Side-chain replacements in a minibinder against a VapC toxin

A tryptophan stands out among the mostly nonpolar, helical residues that form this site on the target, a bacterial VapC family toxin from a type II toxin-antitoxin system.

Target sequence: MIILDTHTLIWFIMNDVKLSNNAKKLVVSSEAVFVSVATLWEIAIKMSIGKLSLDGDFDDLFPAQLLANELKVLPIHVDHLSQVSQLPLHHRDPFDRLIIAQGMVENMPIISRDAAFDAYPVKRIW

Starting sequence of the 63-residue minibinder: MKYLERLLAKLSDEEQATLLKLTIEVLKEEGAPPKMIERAERMLSRVEARIAEKEAEEAEEAQ

In silico complex, binder last:
Amino acid sequence: MIILDTHTLIWFIMNDVKLSNNAKKLVVSSEAVFVSVATLWEIAIKMSIGKLSLDGDFDDLFPAQLLANELKVLPIHVDHLSQVSQLPLHHRDPFDRLIIAQGMVENMPIISRDAAFDAYPVKRIW
Amino acid sequence: MKYLERLLAKLSDEEQATLLKLTIEVLKEEGAPPKMIERAERMLSRVEARIAEKEAEEAEEAQ
């Protein structure tokens, strides 16, 4: 089981060259690939304030893309919230810290280009 | 954003408060319109009031 960070999901959906070949292989070949509710929330916010532009609106893109690519939604549980509250602030992005906490609690590798994740006790793959 | 609203409806008040706090932080960092930040802050305040009300009820029941 693996979890995608926000940029990985965006680059996968957009077929962006910034997605590494290894990451692309893992998303396609893995039996269980998760996307956090936090990632979906972050994308929706950034689209609403004009900081992220995709081909289509959120409600048209994301249900369809998650289904078409067999991506599972990882809910936010109380254990995830407890873990994020205890994380040191090495990473300034609070959504990324929540995703890191989820990876720690669920014991899932995180597919992320961001080496700042390596400051935490979580496995990052790129 | 009907899809995201359905997913969020399953969250407890504490989980909603956490997401709203993260939302406000990102909105301020990204320079979102003040009215959007104010709306998110009002939503958080309402959720926090519900949490405080539940905690008061639970403390009474534990007496």
């Amino acid at each position: 089981m693996i979890i995608l960070d926000t940029h990985t999901l965006i680059w996968f959906i957009m077929n962006d060259v910034k997605l590494s070949n290894n990451a692309k292989k893992l998303v396609v070949s893995s039996e269980a690939v998760f996307v956090s509710v936090a990632t979906l929330w972050e994308i929706a916010i950034k689209m609403s304030i004009g900081k992220l532009s995709l081909d289509g609106d959120f409600d048209d893109l994301f249900p369809a893309q998650l289904l078409a690519n067999e991506l599972k939604v990882l809910p936010i549980h109380v254990d995830h919230l407890s873990q994020v509250s205890q994380l040191p602030l090495h990473h300034r992005d609070p959504f990324d810290r929540l995703i890191i906490a989820q990876g720690m609690v669920e014991n899932m590798p995180i597919i992320s280009r961001d080496a700042a994740f390596d400051a935490y006790p979580v496995k990052r793959i790129w | 954003m009907k899809y995201l609203e359905r997913l969020l409806a399953k969250l407890s008040d504490e989980e909603q408060a956490t997401l709203l706090k993260l939302t406000i932080e990102v909105l301020k960092e990204e320079g979102a319109p003040p009215k959007m930040i104010e709306r998110a802050e009002r939503m958080l305040s309402r959720v926090e009031a519900r949490i405080a009300e539940k905690e008061a009820e639970e403390a009474e029941e534990a007496q």

That tryptophan, target Trp41, meets the binder's first and second helices and makes a hydrogen bond with binder Thr23. All structures here are computed, and whether a change helps or hurts binding is likewise a prediction that no measurement has confirmed. Each variant makes one replacement in the parent sequence, meaning the best design so far, and is compared with it.

Q: Binder Glu14, in helix 2, only grazes target Leu81. What follows from changing glutamate 14 to aspartate?

A: The variant ranks about the same, and the parent sequence stays. Asp14 also grazes Leu81. Elsewhere, binder Tyr3 gains a backbone hydrogen bond to target Asp59 and binder Glu15 meets target Ile76, without evident benefit. Shortening a peripheral side chain while keeping its charge probably matters little.

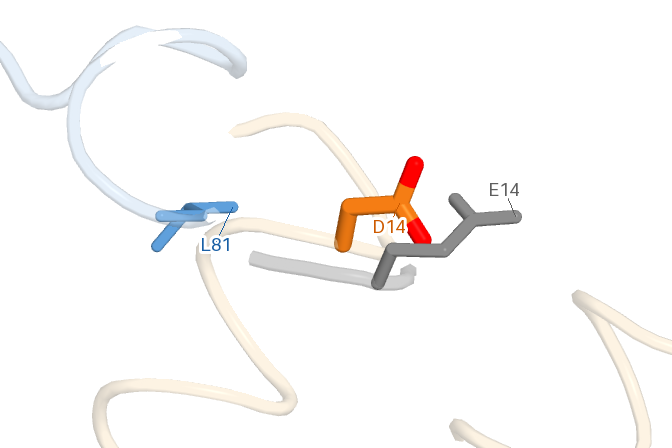
Glutamate 14 to aspartate, with the old side chain in gray, the new one in orange and target Leu81 in blue. These views use one predicted model apiece and draw its polar contacts as dashes; the description keeps to bonds found in a majority of the models.

Q: Binder Glu25, also in helix 2, rests against target Pro94. How does changing glutamate 25 to glutamine fare?

A: The modelled interaction is essentially unchanged, so Glu25 remains. Glutamine touches Pro94 too, suggesting that this contact does not depend on charge.

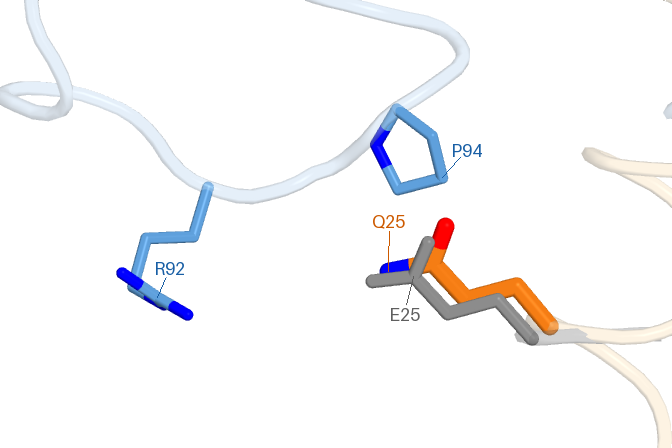
Glutamate 25 to glutamine, beside target Arg92 and Pro94.

Q: Binder Glu29 forms a salt bridge from helix 2 to target Arg92. What happens when the charge is reversed, glutamate 29 to arginine?

A: Predicted binding stays about level, and the replacement is not kept. Arg29 pairs with target Asp93 instead. The target offers both charges here, so one salt bridge plausibly substitutes for the other.

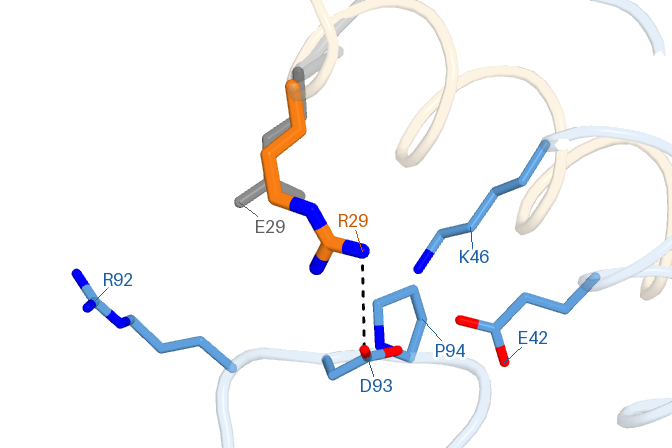
Glutamate 29 to arginine, with target Glu42, Lys46, Arg92, Asp93 and Pro94.

Q: Binder Thr18, in helix 2, lies against target Leu81. What is the effect of changing threonine 18 to tyrosine?

A: It is predicted to stabilize the complex, and this variant becomes the parent sequence. Tyr18 keeps Leu81 and reaches target Leu98, so the ring probably covers nonpolar surface that threonine is too short to bury. Elsewhere, binder Tyr3 gains a backbone hydrogen bond to target Asp59 and binder Glu30 a salt bridge to target Lys51, while binder Glu25 and Leu27 lose touch with target Pro94 and Ile45, respectively.

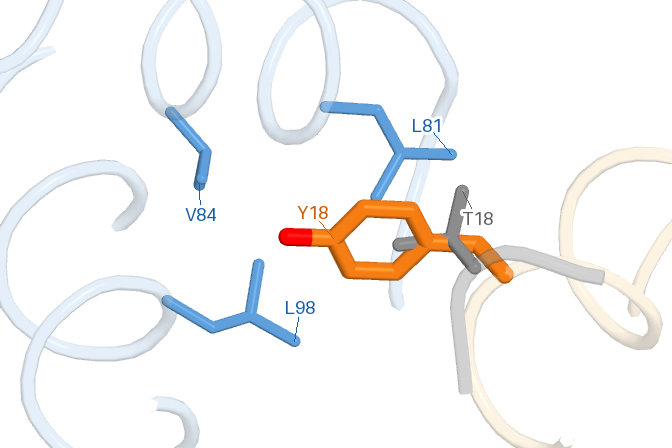
Threonine 18 to tyrosine, near target Leu81, Val84 and Leu98.

Q: Binder Leu22, midway along helix 2, contacts target Pro94 and Phe95. How does the complex respond to changing leucine 22 to tyrosine?

A: The variant ranks lower and is set aside. It has no reliably predicted placement on the target, so its contacts are unknown. One possibility is that the space beside Pro94 and Phe95 is too tight for an aromatic ring.

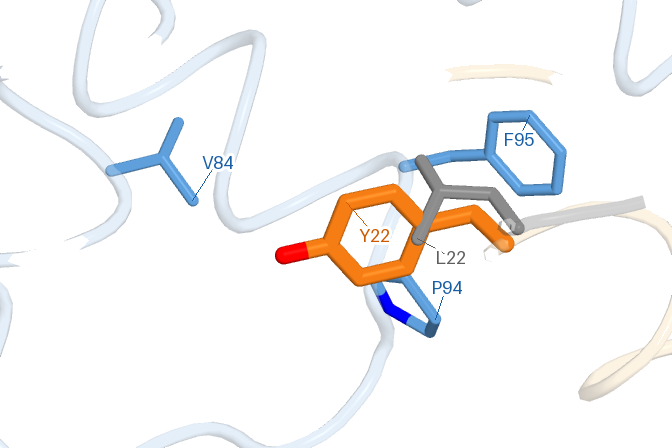
Leucine 22 to tyrosine, with target Val84, Pro94 and Phe95.

Q: Binder Tyr18 sits against target Leu81 and Leu98. What comes of changing tyrosine 18 to aspartate?

A: This is predicted to weaken binding, and Tyr18 stays. The bound arrangement is uncertain, but a short, charged side chain would likely cover the leucines poorly and be costly to withdraw from water.

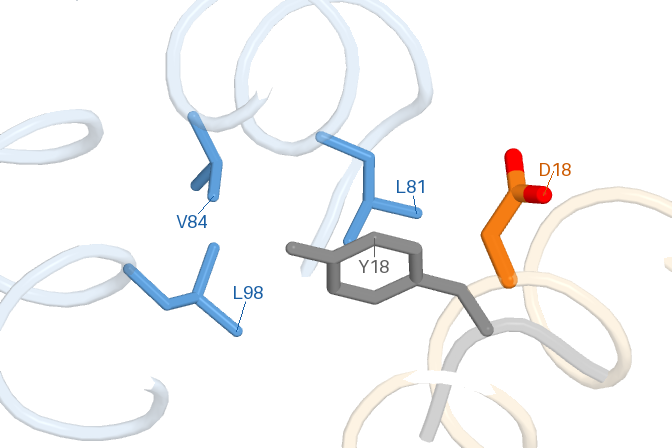
Tyrosine 18 to aspartate, with target Leu81, Val84 and Leu98.

Q: Binder Leu22 touches target Pro94 and Phe95 in the parent sequence. What does changing leucine 22 to alanine do?

A: The modelled interaction gets stronger, and Ala22 is carried forward. Alanine still touches both residues. Binder Tyr18 now rests on target Pro94 and hydrogen bonds to its backbone, and binder Leu19 reaches target Ala38. A small side chain may let helix 2 settle closer, which would also fit the poorer result with tyrosine at position 22.

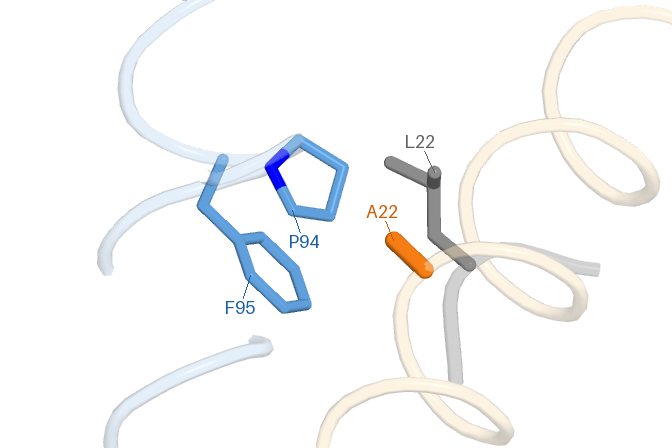
Leucine 22 to alanine, beside target Pro94 and Phe95.

Q: Binder Leu19, in helix 2, meets target Ala38, Trp41 and Ile76. Where does changing leucine 19 to aspartate leave the design?

A: It ranks far lower, and Leu19 is retained. No trustworthy bound structure emerges. The likely cause is the loss of hydrophobic packing, compounded by a charge left without a partner among nonpolar residues.

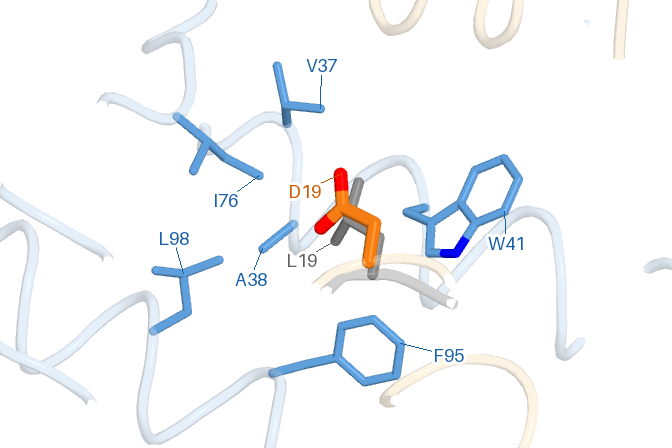
Leucine 19 to aspartate, with target Val37, Ala38, Trp41, Ile76, Phe95 and Leu98.

Q: Binder Tyr18 now contacts target Leu81, Val84, Pro94 and Leu98, and hydrogen bonds to the Pro94 backbone. What results from changing tyrosine 18 to leucine?

A: The replacement is predicted to destabilize the complex greatly and is dropped. Leu18 touches only Leu81, and the hydrogen bond is gone. Taken with threonine and aspartate, this suggests that the position rewards tyrosine's reach and hydroxyl, beyond simple hydrophobicity.

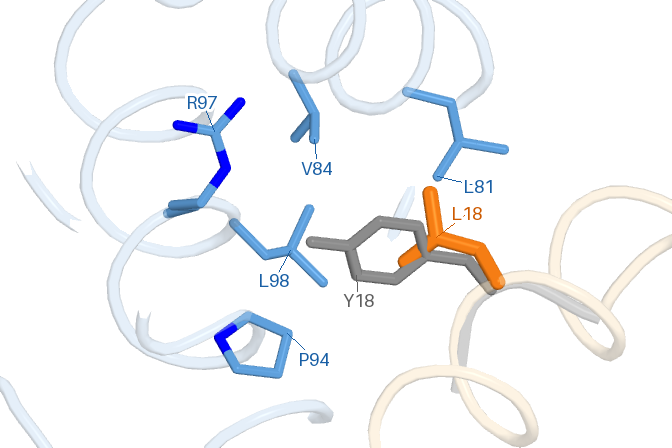
Tyrosine 18 to leucine, with target Leu81, Val84, Pro94, Arg97 and Leu98.

Q: Binder Val26, in helix 2, leans on target Lys46 and Phe95. How does changing valine 26 to isoleucine turn out?

A: The ranking hardly moves, so Val26 remains. Ile26 keeps Phe95 but loses Lys46. The extra carbon seems to be tolerated without adding useful packing.

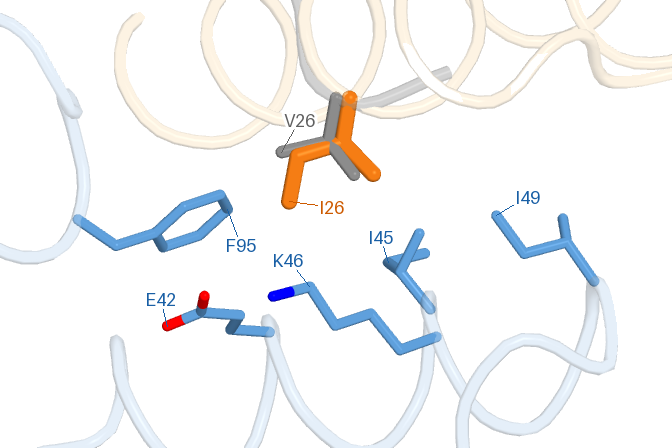
Valine 26 to isoleucine, near target Glu42, Ile45, Lys46, Ile49 and Phe95.

Q: Binder Met1, just ahead of helix 1, contacts target Ala44 and Phe58. What follows from changing methionine 1 to isoleucine?

A: The modelled interaction gets weaker, and Met1 stays. Ile1 makes no lasting contact with the target. Methionine's long, flexible chain probably reaches a surface that the shorter, branched isoleucine cannot.

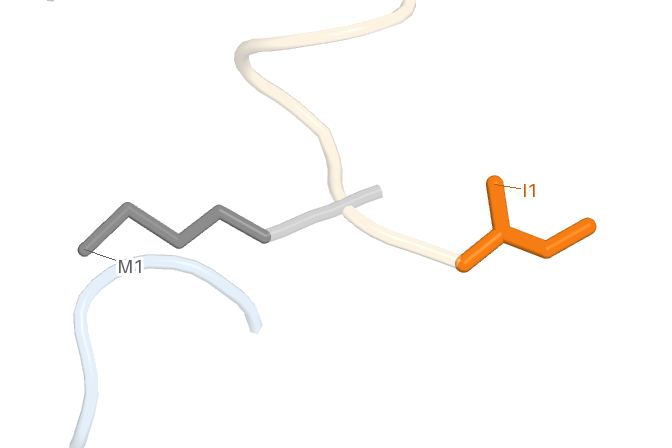
Methionine 1 to isoleucine, with the old binder laid onto the new pose and no target residue close enough to draw.

Q: Binder Leu8, in helix 1, lies against target Trp41. What is the effect of changing leucine 8 to phenylalanine?

A: It is predicted to strengthen binding, and Phe8 joins the parent sequence. Its partner is still Trp41, so the contacts alone do not explain the gain. An aromatic ring may fit against the tryptophan more favorably.

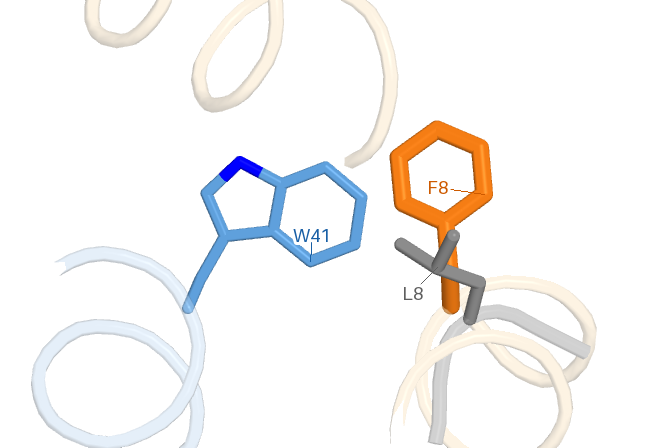
Leucine 8 to phenylalanine, beside target Trp41.

Q: Binder Tyr3, in helix 1, touches target Pro63 and Leu66 and makes a backbone hydrogen bond to target Asp59. What happens on changing tyrosine 3 to leucine?

A: The variant ranks roughly level with the parent sequence, which keeps Tyr3. Leu3 contacts target Phe58 and Pro63, without Leu66 or the hydrogen bond. The new nonpolar contact may offset what is lost.

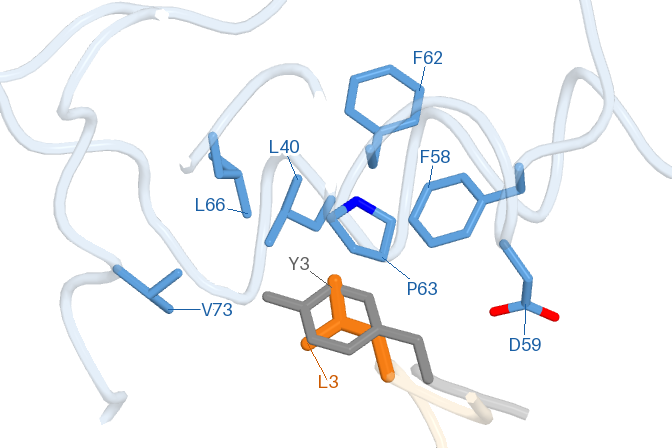
Tyrosine 3 to leucine, among target residues including Phe58, Asp59, Pro63 and Leu66.

Q: Binder Glu15, near the start of helix 2, contacts target Ile76, His77 and Leu81 and hydrogen bonds to the backbone of target Val78. How does changing glutamate 15 to proline fare?

A: The variant ranks higher and becomes the parent sequence. Pro15 gives up the hydrogen bond but keeps the other contacts. Binder Met1 picks up target Phe58, binder Glu14 meets target Val78, and binder Glu30 forms a salt bridge with target Lys51. Proline is often tolerated in a helix's first turn, and here it may stiffen the backbone while offering a nonpolar ring to a largely nonpolar patch.

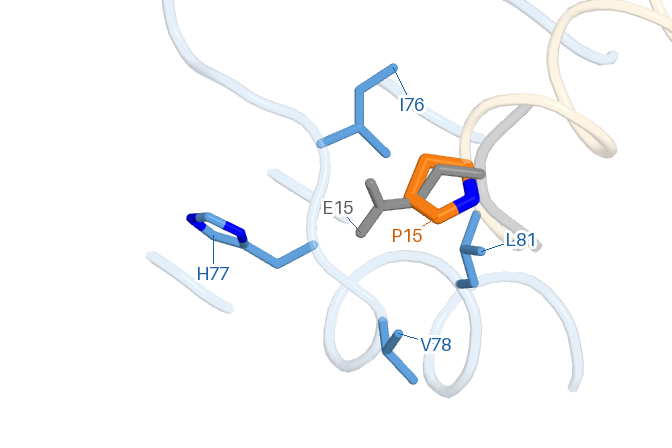
Glutamate 15 to proline, with target Ile76, His77, Val78 and Leu81.

Q: Binder Glu61, in helix 3, has no persistent contact with the target. What does changing glutamate 61 to leucine do?

A: Predicted binding is much the same, and Glu61 is retained. Leucine finds no partner either, presumably because the position lies away from the interface.

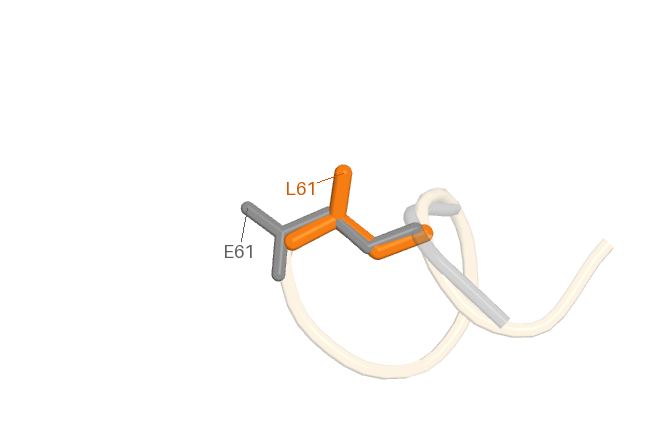
Glutamate 61 to leucine, with no target residue near enough to draw.

Q: Binder Leu4, in helix 1, meets target Trp41, Ala44 and Phe58. What comes of changing leucine 4 to alanine?

A: This is predicted to stabilize the complex, and Ala4 is carried forward. Alanine keeps Trp41 and Phe58. Binder Met1 trades Phe58 for Trp41, binder Tyr3 gains Phe58, and binder Leu7 gains target Leu40. As at position 22, removing bulk may let neighboring residues fit the target better.

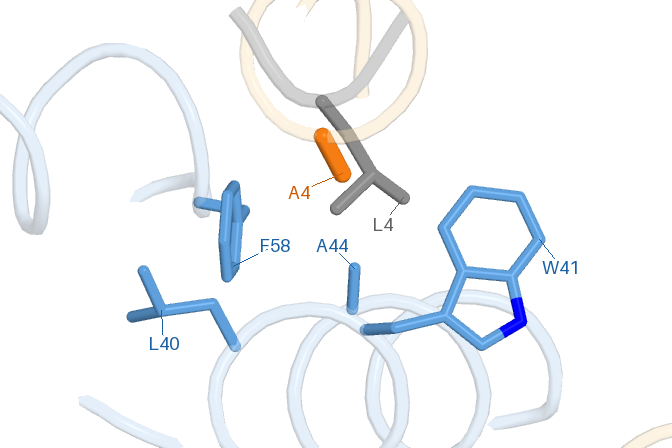
Leucine 4 to alanine, with target Leu40, Trp41, Ala44 and Phe58.

Q: Binder Glu30, at the end of helix 2, rests against target Ile49 and Lys51. What results from changing glutamate 30 to lysine?

A: The modelled interaction holds steady, so Glu30 stays. Lys30 touches the same residues. Tolerance of the opposite charge suggests that the salt bridge seen here in some models contributes little.

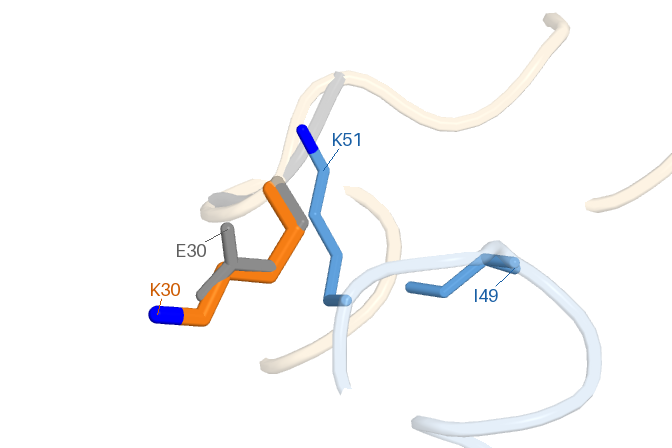
Glutamate 30 to lysine, beside target Ile49 and Lys51.

Q: Binder Leu11, in the loop between helices 1 and 2, contacts target Val37 and Ile76. How does the complex respond to changing leucine 11 to arginine?

A: Binding is predicted to weaken sharply, and Leu11 remains. Arg11 keeps Val37 but loses Ile76. Binder Met1, Glu14 and Pro15 lose target Trp41, Val78 and His77, respectively, although binder Tyr3 gains packing against target Asp59 and binder Glu25 against target Pro94. A long, charged side chain probably fits this nonpolar spot badly and shifts the binder.

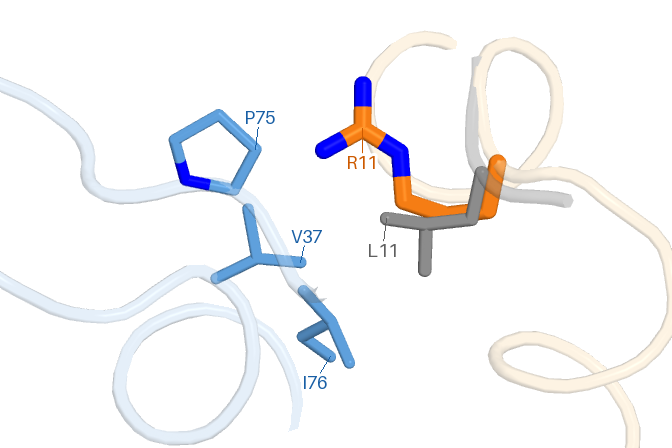
Leucine 11 to arginine, with target Val37, Pro75 and Ile76.

Q: With binder Leu11 still against target Val37 and Ile76, what is the effect of changing leucine 11 to aspartate?

A: The variant ranks far lower, leaving the parent sequence in place. Asp11 only brushes those residues, and binder Glu14 and Pro15 again lose target Val78 and His77. Since both charges fare badly, the position appears to need hydrophobic packing.

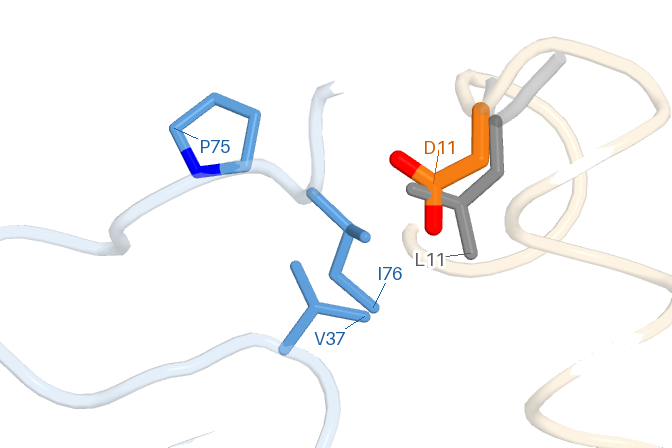
Leucine 11 to aspartate, with target Val37, Pro75 and Ile76.

The best design overall combines threonine 18 to tyrosine, leucine 22 to alanine, leucine 8 to phenylalanine, glutamate 15 to proline and leucine 4 to alanine. It ranks far higher than the starting design, and its interface is predicted with confidence.

Its sequence: MKYAERLFAKLSDEPQAYLLKATIEVLKEEGAPPKMIERAERMLSRVEARIAEKEAEEAEEAQ

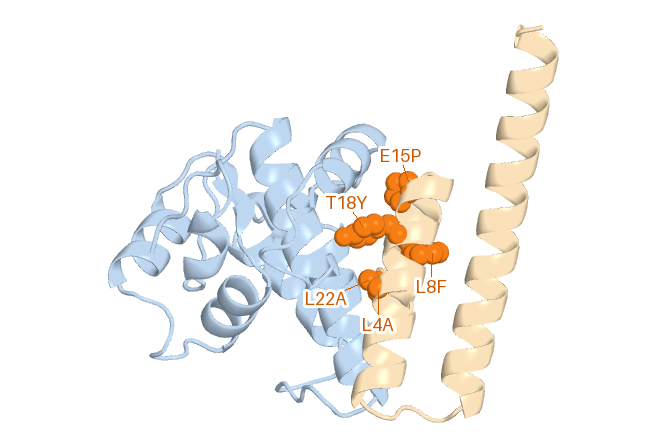
The whole final complex, with the target in pale blue, the binder in pale orange and the side chains that differ from the start as orange spheres.

Against this target, the predictions favor a closely fitted, mostly nonpolar face on binder helices 1 and 2. Around target Trp41, they favor an aromatic ring at binder position 8, leucine at 19 and a flexible methionine at 1. Binder Leu11 covers target Val37 and Ile76, and proline suits position 15, beside target Ile76, His77 and Leu81. At binder position 18, tyrosine is the best of the residues tried, spanning target Leu81, Val84 and Leu98 and hydrogen bonding to the Pro94 backbone. At binder positions 4 and 22, alanine outranks leucine, probably because it lets the larger neighbors settle in.

The predictions argue against charge at binder position 11, aspartate at 18 or 19, leucine at 18, a bulky ring at 22 and isoleucine at 1. They are largely indifferent to the replacements tried at binder positions 3, 14, 25, 26, 29, 30 and 61, including the charge reversals. The modelled gains thus appear to come mainly from matching side-chain size and shape to the target's nonpolar surface.